Researcher: The target is a bacterial HPt domain-containing protein: MDFKHLANELGVGEDIFIELVDSWINSTGEDIVTLESVRDASDINKAVDYAHKIKGASFQLGFNEIAEVAKSVEIRARSGSIEGLAAALGELRTKRVEIMEFRKNFPTHA

The starting nanobody, numbered sequentially along its chain, is: DVQLVESGGGLVQPGGSLRLSCAASESTLSSYVMAWYRQGPGEQRELVAVIGRSGSTDYADSVKGRFTISRDNAKNMVYLLMSNLRPEDTAVYYCNRGINEPWGQGTQVTVSS

Predicted starting complex, target first:
């Protein structure tokens, strides 16, 4: 993971990119918790909405692997299925921790 | 929960100016990086301007020198001043706390001769 490269691709300075990463970490953590509450088809719109949310934010920052996991959840949920959601959430949690470690080790502090 | 309400869009001639506003109903915006995005017809949503918590700013290359993002933390507002508007600036404009949903309804800007 190369935050300097990703910041350049987005067209922002590294300080601003790190603030966007912080926002992503916090929001995605909350969204994962919300998705953990999804139990069945009565909650399917929640799965669609929150998977779409994680997907969009992840693509914008260039977290493409994370975005593809969220996209798969969104596609399945739009077709009426939450099959594979628990496994996808596990993967999202792991990747979020990896992003947090890269953020923690990034040297831009004021 | 946070709802962001965009306003200030409209129809304007090329070369004109508009000032967009972003308000939050229940949250202090000073705690967040804030950004403006836009989405033109058939296009993906793109970052236009961003302002960090410290006041640092960045802009998409396509709007540098023409657009200015600002914030007024006392009024809990974020602004986008758009000058020298071009037809390609036509889009729905959205404000956001960083990069994350939910997105508001946006405000339409149409630049037409």
């Amino acid at each position: 993971m190369d935050f300097k490269h990703l910041a350049n691709e987005l067209g922002v300075g590294e300080d601003i990119f790190i603030e966007l990463v912080d926002s992503w970490i916090n929001s995605t953590g909350e969204d994962i918790v919300t998705l953990e509450s999804v139990r069945d088809a009565s909650d399917i719109n929640k799965a669609v909405d929150y998977a779409h949310k994680i997907k969009g934010a992840s693509f914008q920052l260039g977290f493409n692997e994370i975005a593809e996991v969220a996209k798969s959840v969104e596609i399945r949920a739009r077709s009426g299925s939450i099959e594979g959601l628990a496994a996808a959430l596990g993967e999202l949690r792991t990747k979020r921790v990896e992003i947090m470690e890269f953020r923690k080790n990034f040297p831009t502090h004021a | 929960d946070v709802q962001l309400v965009e306003s200030g869009g409209g129809l304007v001639q090329p070369g004109g100016s508009l000032r967009l506003s972003c308000a939050a109903s229940e949250s202090t915006l000073s705690s967040y990086v804030m950004a403006w995005y836009r989405q033109g017809p058939g296009e993906q949503r793109e970052l236009v301007a961003v302002i960090g918590r410290s006041g640092s700013t960045d802009y998409a290359d396509s709007v540098k020198g023409r657009f200015t993002i600002s914030r007024d933390n006392a009024k809990n507002m974020v602004y986008l001043l758009m000058s020298n508007l071009r037809p390609e600036d036509t889009a729905v404009y959205y404000c956001n706390r960083g990069i994350n949903e939910p997105w508001g309804q946006g405000t339409q800007v149409t630049v037409s001769s």

Modeller: All structures and changes in binding here are computed, not measured.

Researcher: What does D58→E do in the nanobody's CDR2?

Modeller: It is expected to hurt. D58 lies against target V12 and I16 and hydrogen-bonds to the backbone of G13, whereas the variant cannot be placed reliably. The charge is unchanged, so the extra length may be the problem. D58 stays.

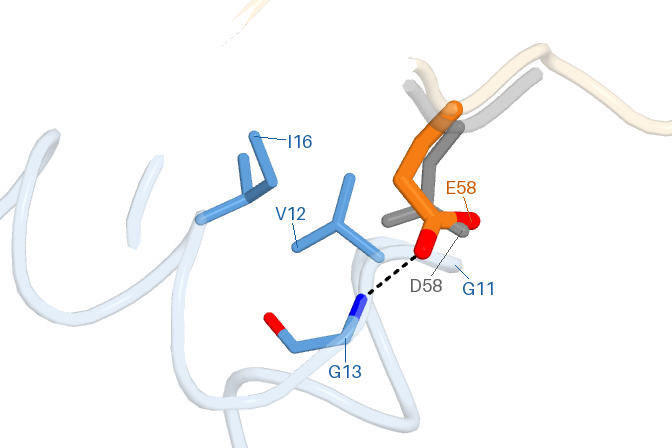
D58→E, with the old side chain gray, the new one orange and target G11, V12, G13 and I16 blue. These views use one predicted model apiece and draw its polar contacts as dashes; the text goes by what most predictions agree on, which may be fewer bonds.

Researcher: What about T28→D + V33→I + G52→S + E101→D, across all three CDRs?

Modeller: That variant is predicted to bind more tightly and becomes the parent sequence. I33 keeps valine's contacts with target E19 and L20, perhaps filling the space better. Binder position 52 still only grazes the target, 28 has no stable contact either way, and 101 loses its contact with target K53. No single mutation can take the credit.

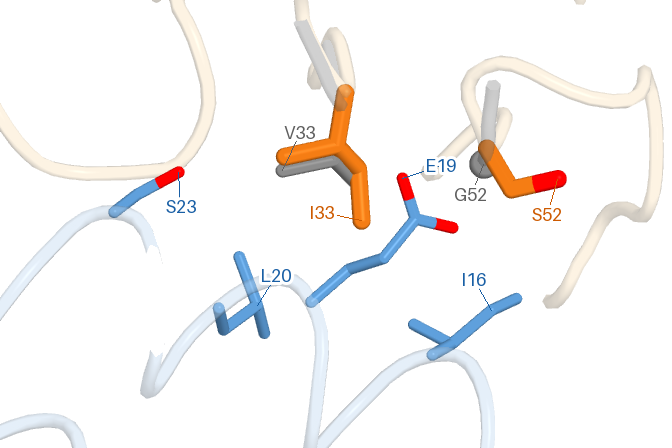
V33→I and G52→S beside target I16, E19, L20 and S23.

Researcher: And S54→A in CDR2 + N100→H in CDR3?

Modeller: The pair is expected to help, and both carry forward. N100 rested on target S23 and S27, with a backbone hydrogen bond to K53. H100 makes backbone hydrogen bonds to all three and touches target N26, while binder R97 and I99 gain backbone bonds to S23. Position 54 stays out of contact, so better seating of CDR3 is a plausible cause.

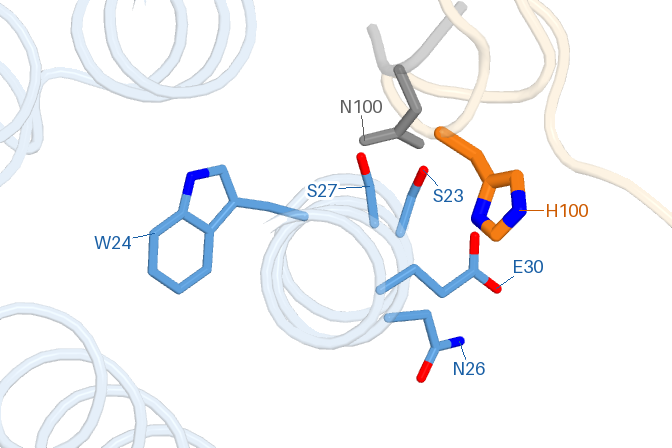
N100→H near target S23, W24, N26 and S27.

Researcher: How does V50→Y + R53→P + Y59→F in CDR2, with R97→T in CDR3, fare?

Modeller: It is predicted to bind far more weakly and is dropped. In the parent sequence, V50 touches target I16, R53 forms a salt bridge with E19, Y59 brushes G11 and R97 has a backbone bond to S23. Proline cannot make that salt bridge, and tyrosine may crowd I16, but there is no dependable structure to confirm either cause.

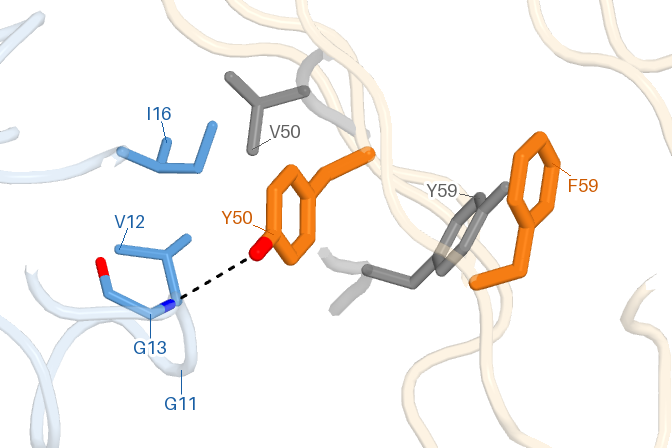
V50→Y and Y59→F with target G11, V12, G13 and I16.

Researcher: The next step is S56→F in CDR2, with R97→A + G98→L + I99→V in CDR3.

Modeller: Weaker binding is predicted, so the parent sequence stands. F56, like serine, only skims target I16. L98 reaches target L20 and Q60, and V99 keeps W24 while trading its packing on S23, A57 and Q60 for L20 and L61. Binder positions 97, 99 and 100 all lose their backbone bonds to target S23, which may outweigh the gains.

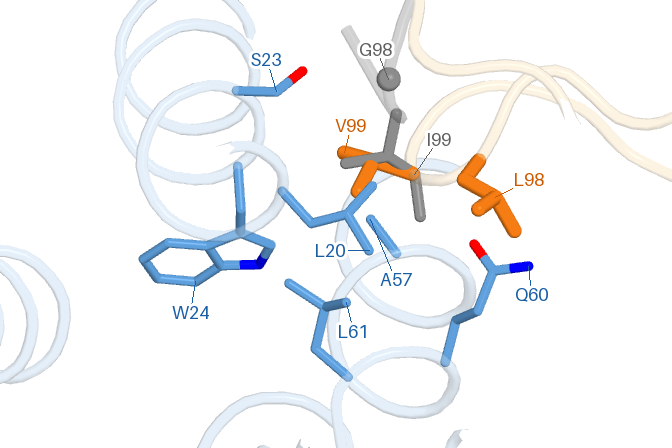
I99→V and G98→L among target L20, S23, W24, A57, Q60 and L61.

Researcher: What of I33→V + S52→G + D58→S + H100→N?

Modeller: These are expected to hurt badly and are not kept. Three restore starting residues. V33 and S58 both lose target I16, although serine keeps the bond to G13. N100 hydrogen-bonds to target S27 but lacks histidine's backbone bonds. The cost could be spread over all three loops.

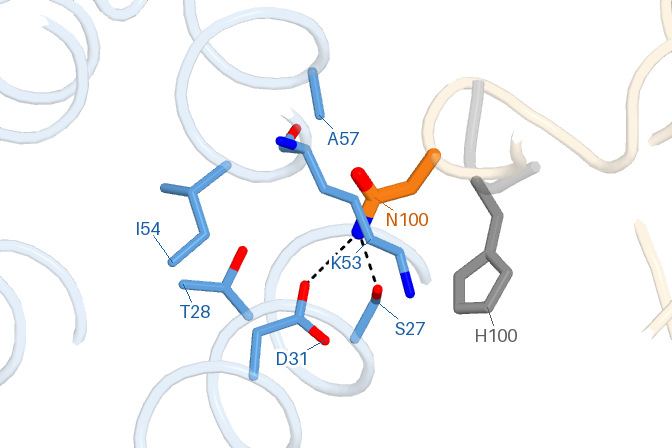
H100→N near target S27, T28, K53 and A57, with the old binder laid onto the new pose.

Researcher: What happens with P102→Y, at the end of CDR3?

Modeller: The nanobody is predicted to bind more weakly, so proline stays. Tyrosine keeps the contact with target K53 and adds a hydrogen bond to the backbone of D49. However, binder R97 and I99 lose their backbone bonds to target S23, suggesting that accommodating the ring shifts the loop.

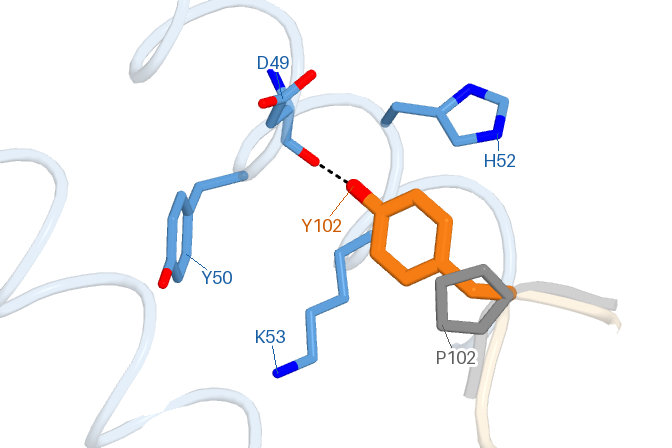
P102→Y near target D49, Y50, H52 and K53, with the old binder laid onto the new pose.

Researcher: And T57→R in CDR2?

Modeller: Tighter binding is predicted, and R57 joins the parent sequence. Both side chains merely brush target I16, and binder R45 loses a backbone bond to target Q60. The contacts do not explain this gain.

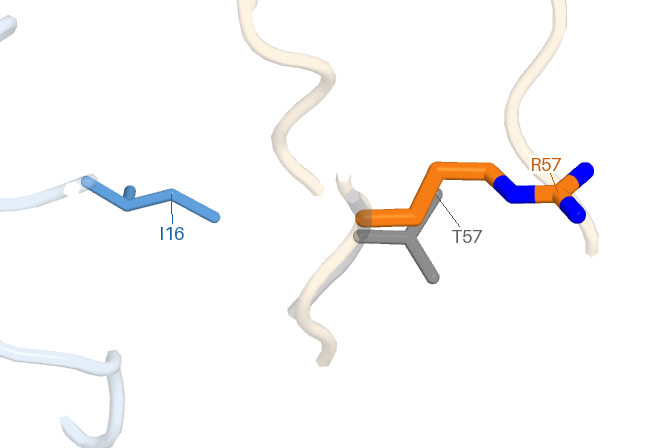
T57→R beside target I16.

Researcher: What does P102→L do?

Modeller: It is expected to help and is kept. Leucine gives up proline's contact with target K53, so the benefit may be indirect. Binder R53 gains packing and a backbone bond with target E19, and S56 settles against I16. In exchange, binder I33 loses I16, and R97 and H100 lose their backbone bonds to target S23.

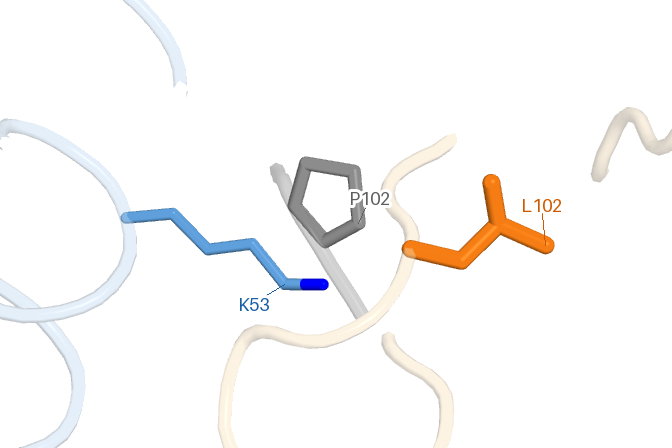
P102→L beside target K53.

Researcher: How about D58→Y in CDR2?

Modeller: That is predicted to bind more weakly, so aspartate remains. The ring lies against target G11 and V12 but loses I16 and the hydrogen bond to G13, and binder S56 also loses its packing on I16. Together with the glutamate result, this suggests that a short hydrogen-bond acceptor suits this target loop.

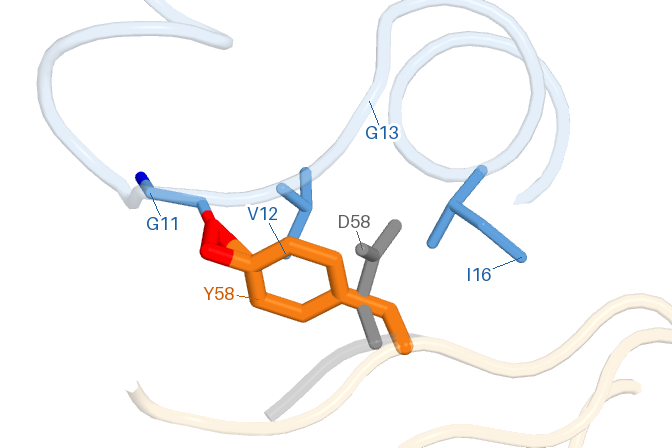
D58→Y with target G11, V12, G13 and I16.

Researcher: And Y59→L in CDR2 + I99→V in CDR3?

Modeller: Predicted binding is about the same, and the parent sequence is retained. Position 59 still just grazes target G11. V99 holds target S23, A57, Q60 and L61 but loses L20, W24 and the backbone bond to S23, while binder D101 gains a salt bridge with target K53. A smaller branched hydrophobe seems tolerable here, though gains and losses may cancel.

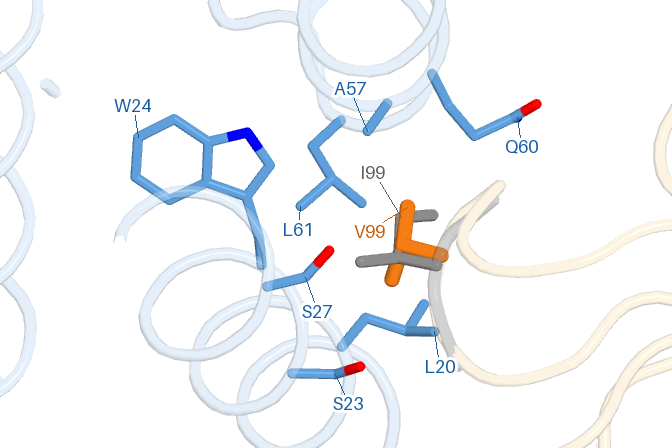
I99→V among target L20, S23, W24, A57, Q60 and L61.

Researcher: What comes of S52→N + R57→M + Y59→F + I99→Y?

Modeller: Much weaker binding is expected, and the set is discarded. The three CDR2 residues had only glancing contacts, whereas I99 sat among target L20, W24, A57 and L61. Tyrosine may be too large for that patch between helices, but the variant's placement is too uncertain to tell.

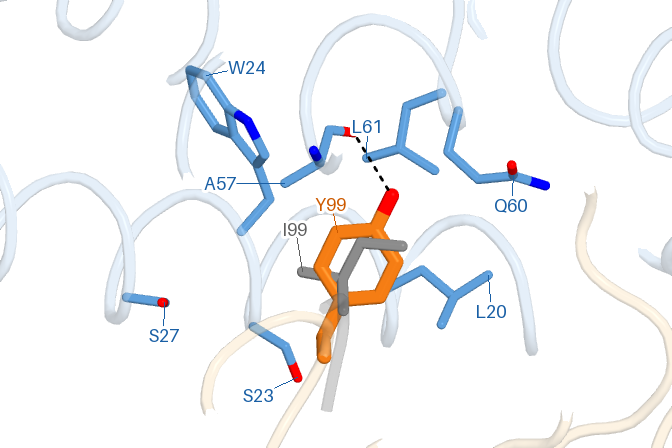
I99→Y among target L20, W24, A57, Q60 and L61.

Researcher: Take R53→Y + S56→E + R57→S + D58→P, all in CDR2.

Modeller: This step is expected to hurt greatly, and nothing carries forward. No trustworthy complex emerges. The mutations remove the side chains that bonded to target E19 and G13, and put an acid where S56 touched I16. Losing both arginines may also be unfavorable beside this acidic stretch of the target.

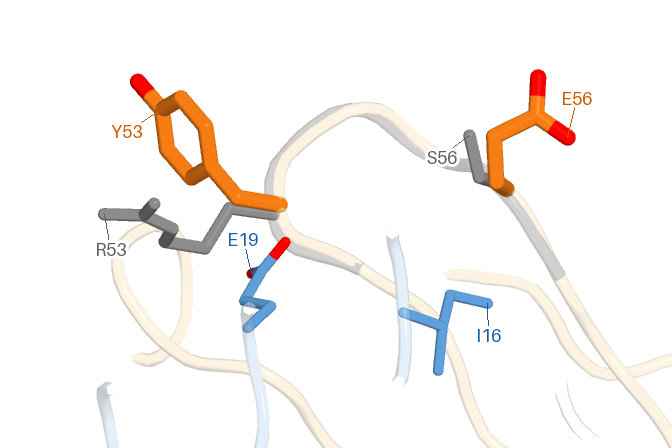
R53→Y and S56→E near target I16 and E19, with the variant laid onto the earlier design's pose.

Researcher: What about S52→D + Y59→F + I99→M + D101→G?

Modeller: It is predicted to bind far more weakly and is set aside. With no reliable arrangement, the causes are conjecture. D52 could repel target E19, flexible methionine might fit the hydrophobic patch less well than isoleucine, and glycine removes the side chain that now hydrogen-bonds to target S27.

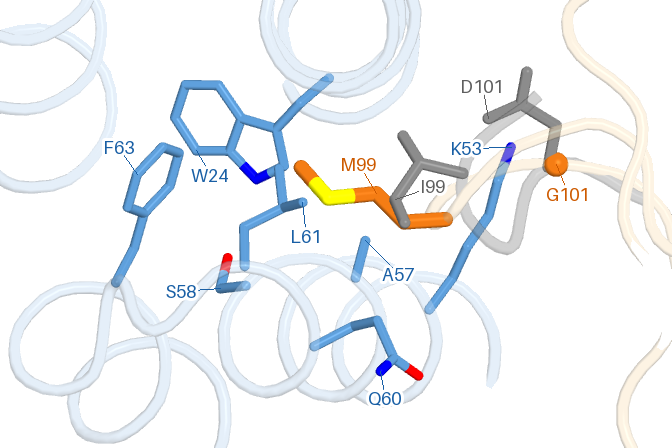
I99→M and D101→G near target W24, K53, A57, Q60 and L61, with the variant laid onto the earlier design's pose.

Researcher: And S52→N + R57→Q + D58→G + I99→Q?

Modeller: A large loss of binding is predicted, leaving the parent sequence unchanged. The new contacts are uncertain, but glycine removes the side chain that engaged target V12, G13 and I16, and glutamine brings a polar amide to a largely hydrophobic site. Either could contribute, as could the other two mutations.

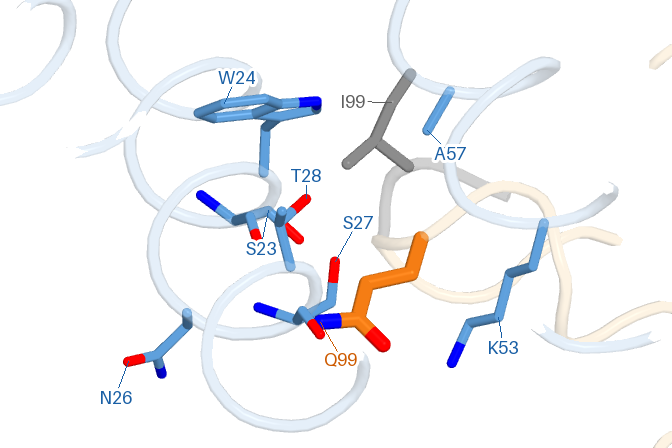
I99→Q near target S23, W24, S27 and A57, with the variant laid onto the earlier design's pose.

Researcher: How does R53→K in CDR2 + G98→F in CDR3 turn out?

Modeller: The pair is expected to hurt severely and is not adopted. Lysine keeps the backbone bond to target E19 but loses arginine's salt bridge and packing, despite having the same charge. Where glycine made little contact, F98 presses on target L20 and Q60, while binder Y37 and I99 lose Q60. The ring may displace its neighbors, though the two mutations' effects cannot be separated.

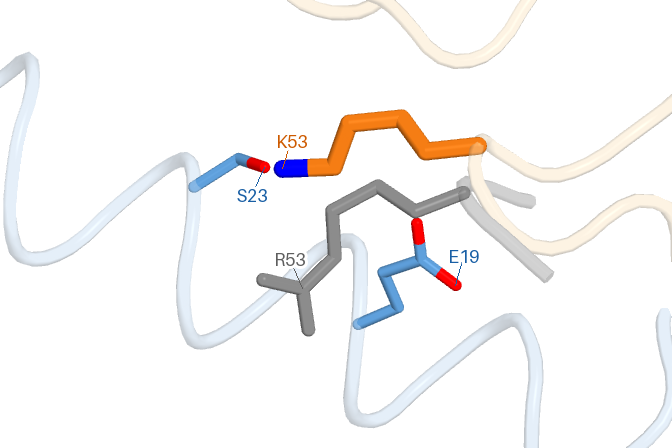
R53→K beside target E19 and S23.

Researcher: Which design is best overall?

Modeller: The one carrying T28→D + V33→I + G52→S + S54→A + T57→R + N100→H + E101→D + P102→L, which is predicted to bind far more tightly than the start, with a confidently modelled interface.

Its sequence is: DVQLVESGGGLVQPGGSLRLSCAASESDLSSYIMAWYRQGPGEQRELVAVISRAGSRDYADSVKGRFTISRDNAKNMVYLLMSNLRPEDTAVYYCNRGIHDLWGQGTQVTVSS

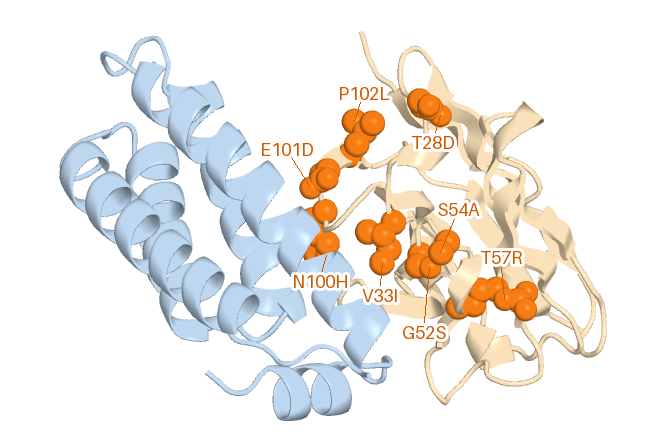
The final complex, with the target pale blue, the binder pale orange and side chains that differ from the start as orange spheres.

Researcher: What does this target want from a binder?

Modeller: The predictions favor aliphatic side chains against its helices: binder I99 among target L20, W24, A57 and L61, I33 on E19 and L20, V50 on I16, and framework L47 on L10. Around these, they favor arginine at 53 for target E19 and a short aspartate at 58 for the backbone of G13. Binder H100 ends up hydrogen-bonded to target G56 and Q60, and D101 to S27, while framework Y37 rests on Q60. Binder R57 and L102 are each expected to help despite little direct contact.

The predictions argue against glutamate or tyrosine at 58 and tyrosine at 102. Less certainly, since these came in combinations, they disfavor replacing R53, adding bulk at 98, and putting aromatic, polar or long flexible side chains at 99.